The target is SixA, a phosphohistidine phosphatase, and the binder is an antibody Fv with a heavy chain (H:) and a light chain (L:). The surface the binder covers joins helices to loops and has two characters. One part is largely nonpolar: L123, M124, I126 and A134, next to the glycine loop G127–G129 and P131. The other is charged, with arginines R98, R162 and R163 beside acids D157 and D158. Residues without a chain prefix belong to the target, and numbering runs sequentially along each chain.

Both structures and outcomes were computed, not measured: every effect reported here rests on how a structure prediction model scored the interface.

Target sequence: MRRLMLLRHAKTETDAPSGRDQDRRLDDRGHKDAARMGDWIATHPPFPDTVLVSHAARARQTWDIAWEAMKDRVPPPQVEILPELYGADPAVILDTIRTATAPADPKQLLLVGHNPGMHEVALMLIGGGDPDGAKALGHNLPTAGLAIFDFDVKDWDDVAYRRGKLVLFVSPKLLR

Starting binder: VH: EVQLVQSGPELKKPGASVKVSCKASGYDFFVYWMNWVRQAPGQGLEWMGWILTVIGRPTYADDFKGRFVFSLDTSVSTAYLQISSLKAEDTAVYYCERDDSGDNWGQGTLVTVSS VL: DIQVTQSPSSLSASVGDRVTITCITSTDIKNITNWYQQKPGKVPKLLISGAKTLQPGVPSRFSGSGSGTDFTLTISSLQPEDVATYYCLQQSKNPDTFGQGTKVEIK

In silico complex, binder last:
Amino acid sequence: MRRLMLLRHAKTETDAPSGRDQDRRLDDRGHKDAARMGDWIATHPPFPDTVLVSHAARARQTWDIAWEAMKDRVPPPQVEILPELYGADPAVILDTIRTATAPADPKQLLLVGHNPGMHEVALMLIGGGDPDGAKALGHNLPTAGLAIFDFDVKDWDDVAYRRGKLVLFVSPKLLR
Amino acid sequence: EVQLVQSGPELKKPGASVKVSCKASGYDFFVYWMNWVRQAPGQGLEWMGWILTVIGRPTYADDFKGRFVFSLDTSVSTAYLQISSLKAEDTAVYYCERDDSGDNWGQGTLVTVSS
Amino acid sequence: DIQVTQSPSSLSASVGDRVTITCITSTDIKNITNWYQQKPGKVPKLLISGAKTLQPGVPSRFSGSGSGTDFTLTISSLQPEDVATYYCLQQSKNPDTFGQGTKVEIK
Repeated sequence: MRRLMLLRHAKTETDAPSGRDQDRRLDDRGHKDAARMGDWIATHPPFPDTVLVSHAARARQTWDIAWEAMKDRVPPPQVEILPELYGADPAVILDTIRTATAPADPKQLLLVGHNPGMHEVALMLIGGGDPDGAKALGHNLPTAGLAIFDFDVKDWDDVAYRRGKLVLFVSPKLLR
Repeated sequence: EVQLVQSGPELKKPGASVKVSCKASGYDFFVYWMNWVRQAPGQGLEWMGWILTVIGRPTYADDFKGRFVFSLDTSVSTAYLQISSLKAEDTAVYYCERDDSGDNWGQGTLVTVSS
Repeated sequence: DIQVTQSPSSLSASVGDRVTITCITSTDIKNITNWYQQKPGKVPKLLISGAKTLQPGVPSRFSGSGSGTDFTLTISSLQPEDVATYYCLQQSKNPDTFGQGTKVEIK
């Protein structure tokens, strides 16, 4: 059994002072939402063993703020910043998941990334689970939205499209 | 119990259209993809494509782009295959199959295209 | 589209013989392949999933092996009820792709 958690970065400012997309930071709502999602994760075990984060400022901030909300209640995960997750297509995201075994071999893997790739891969992974969560995910994977999948596999390399049981879909809006 | 019940056999003339139905029961229709498979007489199985039921998005194998259309009516848990401008080479058994790494096939629908 | 080539296209063997069917793909699909049995006039039946996992109710004389591009279905001791056409299916790359099938007969 492997658990995959897919988190879209929280809401951002429209522009960065540098003019570079990768430097866009969270806005005020994004800070609040990231903290709320961190609190949610901290109250819903099992907790992530490994966290793979896009190198974009908004993804790193989302994780950093979520972790601040979790750190007094949750064992620290292994955290890796991955440039390849920035604007990644679904195939790159799936490959990243499938190569997550070495060396830590996490049981609970969290990715923090971007749409449209995150939304597409989340849809393509669905192969059972919560029909209400699936309907909501069908409409959108919103900023700070979290989709949780279980795979009945022994190795991340065996994760495939259409084989994920959607356990839960949650977002800051659904938590209000 | 999971069941996929397909519509009955069809006899059509070239140029006509046909719509094959596949009614699902015993599971949450919305969370499983639906596949379509063709088998011409005496031939092997051909994967035609699938429909992502959660958003109703079809994907077709190259040989099935054009005259073949997958669709859904989620209110009655039913998937459809429509074939337009029928040709003699469309004569085949058409199966629906729930995509779950399991063994959930419809019984097949024979479509015969003959003058 | 990925090419999936089965061999042989047909074979004839005696009861008790070991039968081997191979499936070769044009690209690496890891272990995301299934094996199906189809008896005349019947719907296909899943025998093996994930290249190696025997389905419930399938006799233990059936086994699957391989990964990457080369996959094998083995019947360790052919029985009369094993007369069928066998298909491999890759599900790693869109679209899913069947091999052309292997017809197995008893001498």

In the starting model, H:F30, H:V31 and H:Y32 lay along the glycine loop and the helix after it, and H:W33 sat against M124 and R162. H:R57 formed a salt bridge with E120, and H:D99 formed salt bridges with R162 and R163. On the light chain, L:K30 paired with D157 but also sat near R98, a like charge. L:N31 hydrogen-bonded to D158, L:Q91 to R163, and L:D96 formed a salt bridge with R162.

## Trial 1: H:W33→H/H:D100→S

The H:W33→H/H:D100→S variant looked like a better binder than the starting design, by prediction, and became the best design so far. H:W33, in CDR-H1, had packed against M124 and R162 and hydrogen-bonded to the backbone of I126. H:H33 gave up that packing but bonded to the backbones of both L123 and I126. In CDR-H3, H:D100 had made only slight contact with R163, whereas H:S100 hydrogen-bonded to it. H:W50 and H:L52 now reached M124, and H:I55 reached L123, although H:D99 lost its salt bridge with R163. A likely reason is that the smaller histidine left room for these neighbors, but the two mutations were not separated.

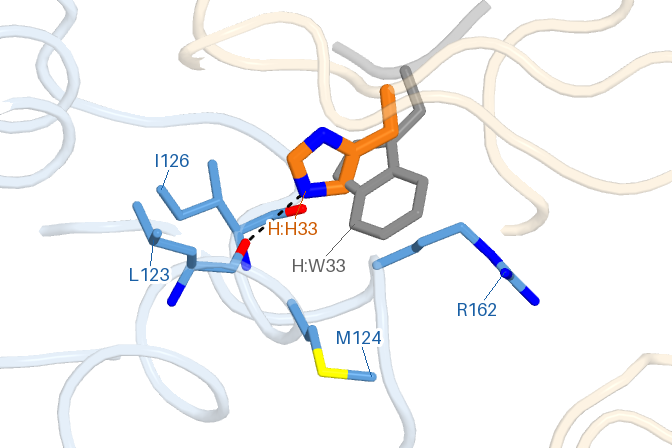
Close-up of H:W33→H with target residues L123, M124, I126 and R162; the old side chain is gray, the new one orange and the target blue. Throughout, dashed lines are the polar contacts of just the one model drawn; the text goes by what most predictions agree on, which may be fewer bonds.

## Trial 2: H:L52→N

Note: H:L52→N was expected to weaken the complex with the target severely, so the best design so far stayed in place. H:L52, in CDR-H2, had rested against M124. With asparagine there, the model no longer placed the binder with confidence, and no contact could be relied on. The probable reason is polarity: an amide is a poor substitute for a nonpolar side chain beside methionine.

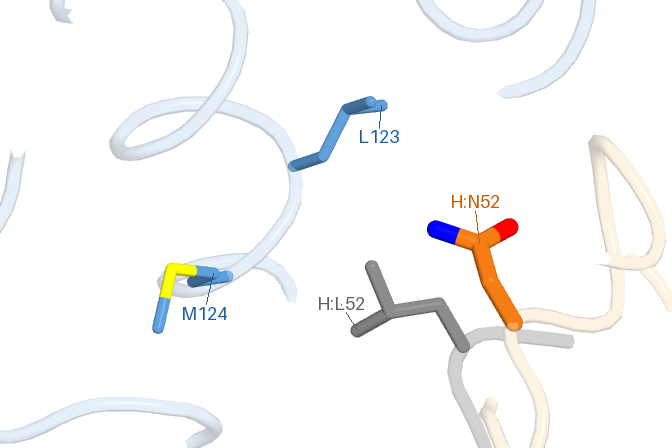
Close-up of H:L52→N with target residues L123 and M124.

## Trial 3: H:Y32→R/H:L52→G

Due to H:Y32→R/H:L52→G, the interaction was predicted to be badly undermined, and the variant was not carried forward. H:Y32 had covered G127 and G128, while H:L52 had touched M124. Neither replacement had a dependable position in the new model. Glycine has no side chain to offer M124, which may account for part of the loss. The arginine changed at the same time, so its share is unknown.

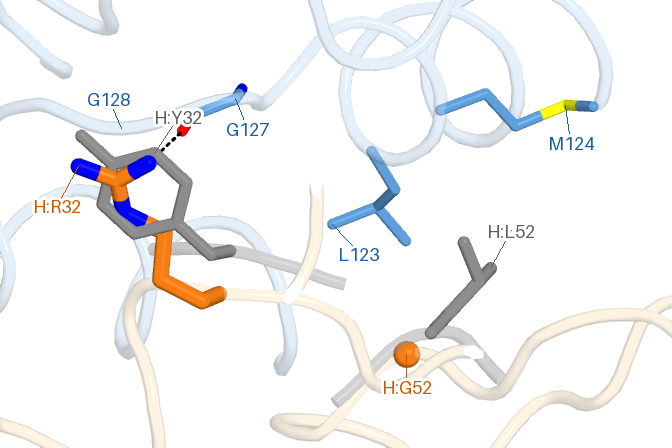
Close-up of H:Y32→R/H:L52→G with target residues L123, M124, G127 and G128.

## Trial 4: H:H33→N/H:L52→V

The H:H33→N/H:L52→V variant looked like a far worse binder than the best design so far, again by prediction, and was dropped. H:H33 had hydrogen-bonded to the backbones of L123 and I126, with H:L52 beside M124. The binding pose became uncertain once more. Valine is nonpolar but smaller than leucine, so lost reach toward M124 is one possible reason. Asparagine replaced histidine in the same variant, and the trial cannot say which mutation mattered more.

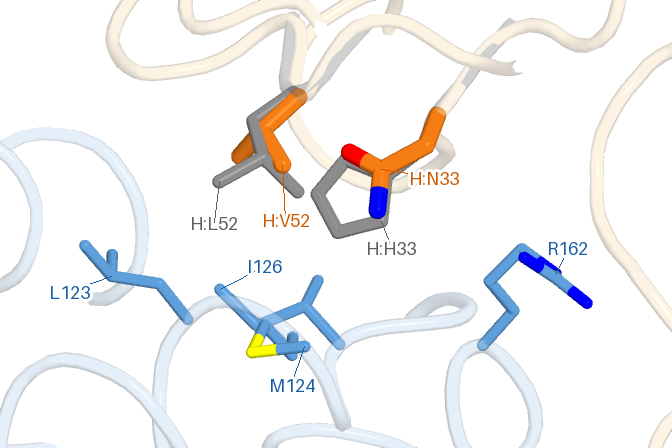
Close-up of H:H33→N/H:L52→V, laid onto the earlier design's pose, with target residues L123, M124, I126 and R162.

## Trial 5: H:F30→Y/H:V31→I

Note: H:F30→Y/H:V31→I was expected to leave the complex with the target about unchanged, and the best design so far was kept. Position 30 kept its aromatic contact with K135. Position 31 kept its backbone-to-backbone hydrogen bond with G128 and its packing against G128 and P131, with isoleucine adding G129. H:V54 also gained contact with L123. Both replacements resembled the originals in character, which fits the small effect.

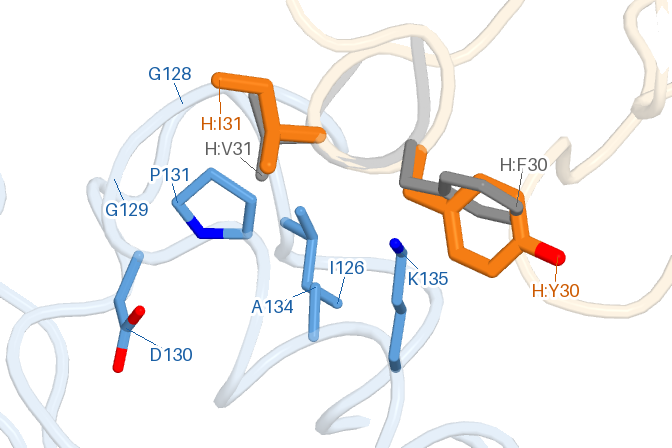
Close-up of H:F30→Y/H:V31→I with target residues I126, G128, G129, D130, P131, A134 and K135.

## Trial 6: L:S92→N

Due to L:S92→N, the interaction was predicted to be undermined, and serine stayed. L:S92, in CDR-L3, had hydrogen-bonded to R98 through its own backbone. Asparagine kept that bond and added another to R98, yet the variant still ranked lower. The contacts do not explain why. The lesson is that an extra hydrogen bond in a model does not guarantee a better predicted complex.

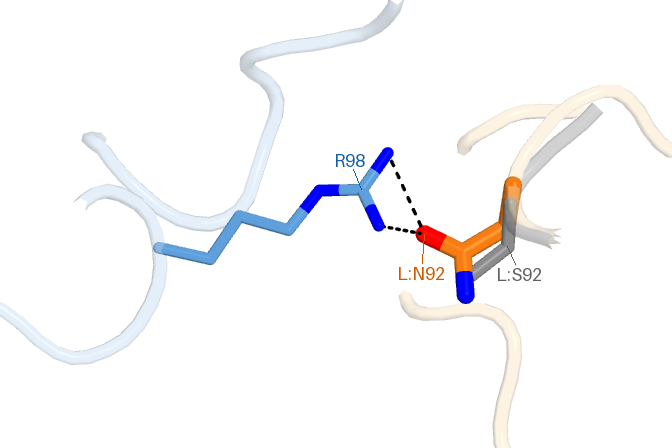
Close-up of L:S92→N with target residue R98.

## Trial 7: H:D99→L/H:S100→R

The H:D99→L/H:S100→R variant looked like a far worse binder than the best design so far in the computed ranking, and was set aside. H:D99 had been only lightly in contact with R162, and H:L99 packed against it more fully. H:S100, however, had hydrogen-bonded to R163, and H:R100 merely grazed G127. Charge offers a plausible reason: the pair removed an acid and added a base in front of R162 and R163. The two effects were not isolated.

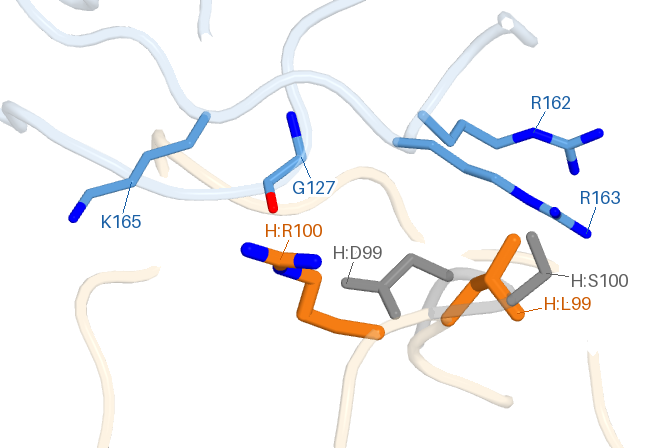
Close-up of H:D99→L/H:S100→R with target residues G127, R162, R163 and K165.

## Trial 8: L:N31→Y

Note: L:N31→Y was expected to weaken the complex with the target severely, so asparagine was retained. L:N31, in CDR-L1, had both hydrogen-bonded to D158 and packed against it. Tyrosine packed against R98 instead, and the contact with D158 was gone. With only one mutation, the loss can be assigned to this position. The larger side chain probably could not fill the small amide's role beside the acid.

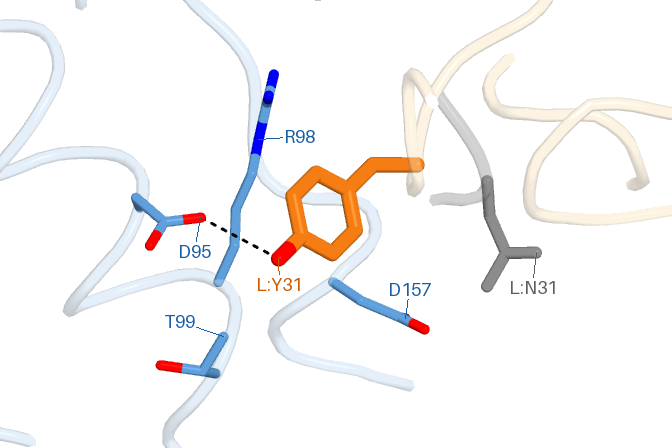
Close-up of L:N31→Y, with the old binder laid onto the new pose, and target residues D95, R98, T99 and D157.

## Trial 9: L:K30→S/L:S92→Y

Due to L:K30→S/L:S92→Y, the interaction was predicted to be reinforced, and this variant became the best design so far. L:K30 had packed against D157; L:S30 kept that contact and hydrogen-bonded to D157 and D158. L:Y92 kept the backbone hydrogen bond to R98, packed against R98 and hydrogen-bonded to D157. There were costs: L:N31 lost its hydrogen bond to D158, and L:D28 came near D157, a like charge. Tyrosine probably suited this mixed site because its ring can lie against arginine while its hydroxyl can bond to an acid. How much serine contributed is unresolved.

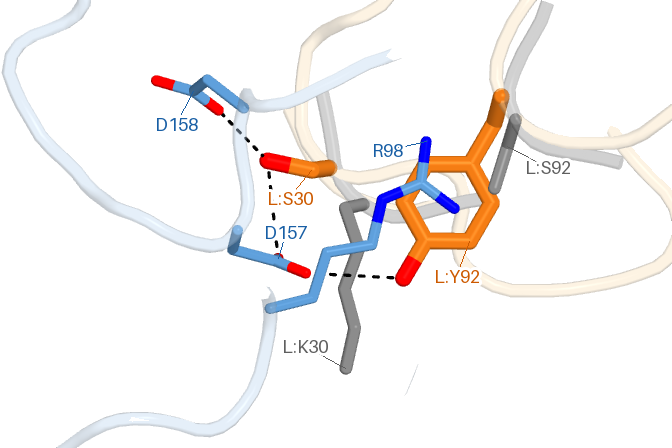
Close-up of L:K30→S/L:S92→Y with target residues R98, D157 and D158.

## Trial 10: L:I32→L/L:Q91→Y

The L:I32→L/L:Q91→Y variant looked like a better binder than the best design so far, as modelled, and took its place. L:I32 had touched D158 and A160; L:L32 kept only D158. L:Q91 had hydrogen-bonded to R163, while L:Y91 packed against both A160 and R163. Elsewhere, H:D99 formed a salt bridge with R162 and L:N31 regained its hydrogen bond to D158, although H:H33 lost contact with R162. The broader aromatic surface at position 91 may have helped, but the trial did not separate it from the change at position 32.

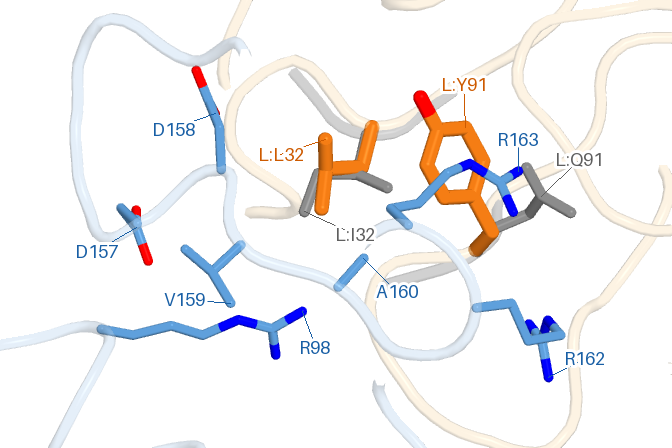
Close-up of L:I32→L/L:Q91→Y with target residues R98, D157, D158, V159, A160, R162 and R163.

## Trial 11: H:I55→L/L:Y91→A

Note: H:I55→L/L:Y91→A was expected to weaken the complex with the target severely, and neither mutation was kept. H:I55 had packed against L123 and G138; leucine held L123 but lost G138. L:Y91 had covered A160 and R163, which alanine scarcely reached. New contacts from H:H33 to R162 and from L:L32 to A160 did not make up the difference. Alanine's small size is a likely part of the reason, though the leucine may have contributed too.

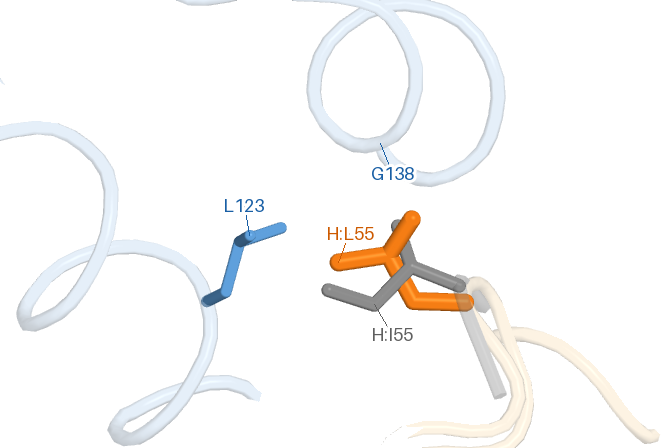
Close-up of H:I55→L with target residues L123 and G138.

## Trial 12: L:N34→R/L:Y92→S

Due to L:N34→R/L:Y92→S, the interaction was predicted to be badly undermined, and the best design so far stood. L:N34 had only brushed R163, and L:R34 put a like charge close to it. L:Y92 had packed against R98 and bonded to D157; L:S92 kept only a hydrogen bond to R98. H:H33 did gain contact with R162. Repulsion between arginines and the loss of the tyrosine ring both fit the result, and the trial cannot apportion them.

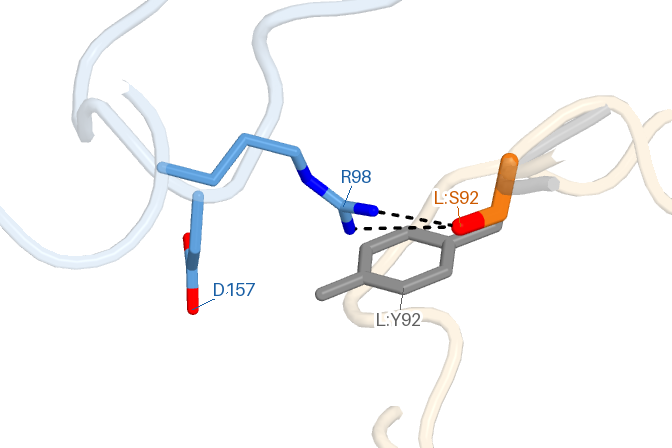
Close-up of L:Y92→S with target residues R98 and D157.

## Trial 13: L:K93→G

The L:K93→G variant looked like a better binder than the best design so far, according to the prediction, and replaced it. Neither lysine nor glycine made a steady contact with the target. The gains lay on the heavy chain, where H:H33 and H:W47 packed against R162 and H:D99 against R163. Removing a positive charge from a binder that faces several arginines may have helped, but the contacts do not show how the effect arose.

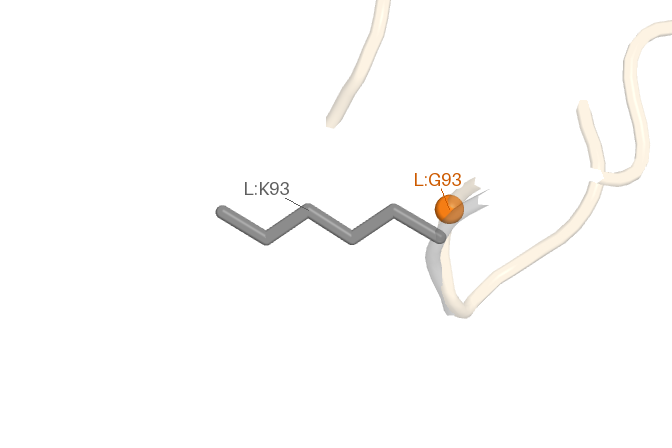
Close-up of L:K93→G, where no target residue is close enough to be drawn.

## Trial 14: H:L52→F/H:V54→L

Note: H:L52→F/H:V54→L was expected to weaken the complex with the target, so both original residues remained. H:L52 had packed against L123 and M124; phenylalanine kept L123 but exchanged M124 for I126. H:L54 held A134 and added K135, while H:H33 lost its contact with I126. The bulkier ring may have fitted less well beside M124, but the pair leaves that open.

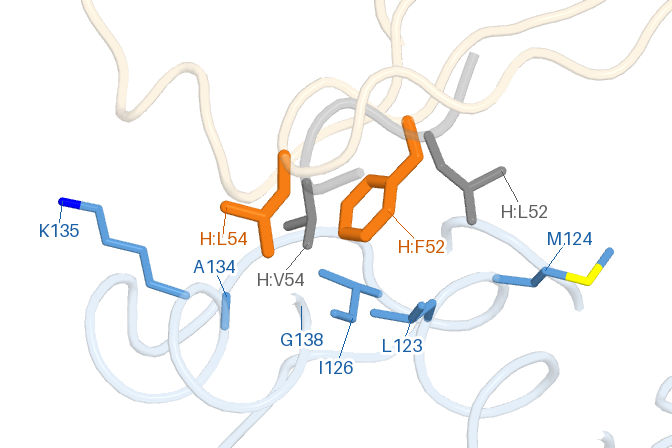
Close-up of H:L52→F/H:V54→L with target residues L123, M124, I126, A134, K135 and G138.

## Trial 15: H:V54→L/L:D96→L

Due to H:V54→L/L:D96→L, the interaction was predicted to be badly undermined, and the variant was not adopted. H:L54 kept A134 and added L123. L:D96 had formed a salt bridge with R162, and L:L96 hardly met that arginine. Contacts from H:H33 to I126, H:W47 to R162 and H:D99 to R163 also disappeared. Losing the acid opposite R162 is the more obvious reason, though H:V54→L was present as well.

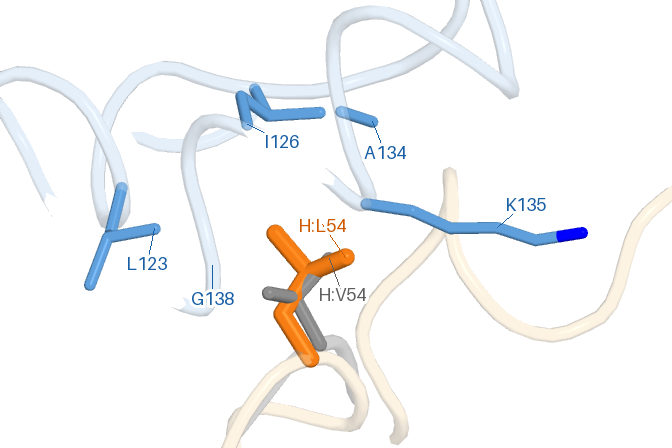
Close-up of H:V54→L with target residues L123, I126, A134, K135 and G138.

## Trial 16: H:Y32→F

The H:Y32→F variant looked like neither a better nor a worse binder than the best design so far, to within the prediction's resolution, and tyrosine was kept. Both residues packed against G127 and G128. The two differ by a hydroxyl, which had no listed bond to the target, so the aromatic ring probably does the work here.

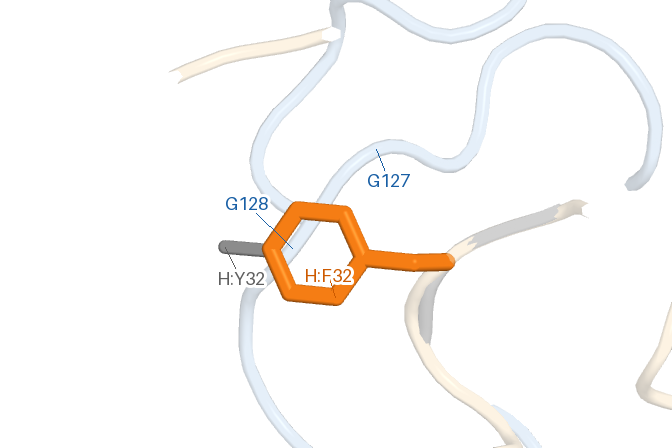
Close-up of H:Y32→F with target residues G127 and G128.

## Trial 17: H:F30→L/L:S30→R

Note: H:F30→L/L:S30→R was expected to weaken the complex with the target, and it was not carried forward. H:F30 had packed against K135, but leucine made only faint contact with A134 and K135. L:S30 had packed against D157 and hydrogen-bonded to D158. L:R30 kept the packing and formed salt bridges with D155 and D158, yet L:N31 lost its hydrogen bonds to D158. The new salt bridges did not offset the losses in the prediction, and the blame cannot be divided between the chains.

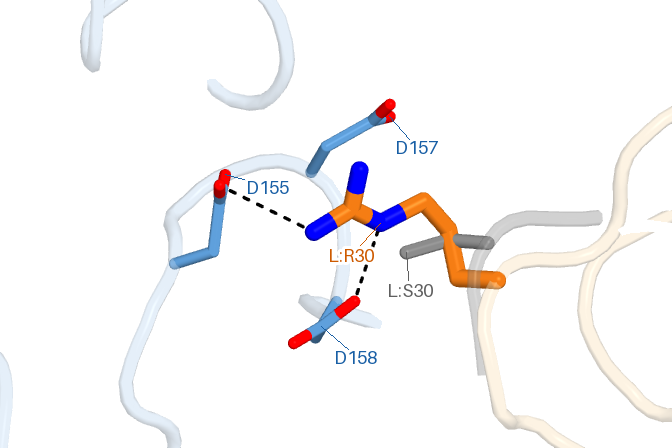
Close-up of L:S30→R with target residues D155, D157 and D158.

## The final design

The best design overall was the one from trial 13, predicted to be far better than the start. It carried H:W33→H, H:D100→S, L:K30→S, L:I32→L, L:Q91→Y, L:S92→Y and L:K93→G.

Final binder: VH: EVQLVQSGPELKKPGASVKVSCKASGYDFFVYHMNWVRQAPGQGLEWMGWILTVIGRPTYADDFKGRFVFSLDTSVSTAYLQISSLKAEDTAVYYCERDSSGDNWGQGTLVTVSS VL: DIQVTQSPSSLSASVGDRVTITCITSTDISNLTNWYQQKPGKVPKLLISGAKTLQPGVPSRFSGSGSGTDFTLTISSLQPEDVATYYCLQYYGNPDTFGQGTKVEIK

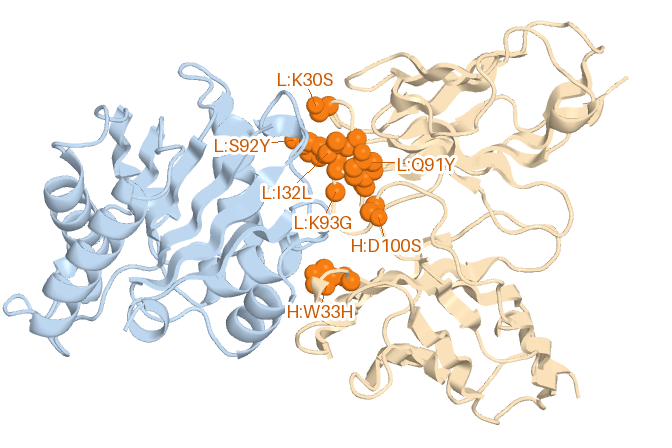
The whole final complex, with the target pale blue, the binder pale orange and the side chains that differ from the start shown as orange spheres.

## What this target wants from a binder

On the nonpolar patch, the predictions favored leucine at H:52, against L123 and M124. Asparagine alone was far worse, and glycine, valine and phenylalanine each appeared only in losing pairs. An aromatic ring at H:32 suited the glycine loop, with or without its hydroxyl. Phenylalanine or tyrosine served at H:30, and valine or isoleucine at H:31. Histidine at H:33 belonged to a winning pair, and its bonds to the backbones of L123 and I126 are worth preserving.

Around R162 and R163, the predictions favored acids at H:99 and L:96 and warned against added positive charge, although the supporting losses all came from paired mutations. Tyrosine at L:91 and L:92 gave broad contact near R163 and R98. Both tyrosines arrived in winning pairs, and variants that removed either one lost.

Beside D157 and D158, small polar residues did best: asparagine at L:31, the clearest case, and probably serine at L:30. Finally, an added contact is not proof of improvement: L:S92→N gained a hydrogen bond and still ranked lower, while L:K93→G ranked higher without touching the target.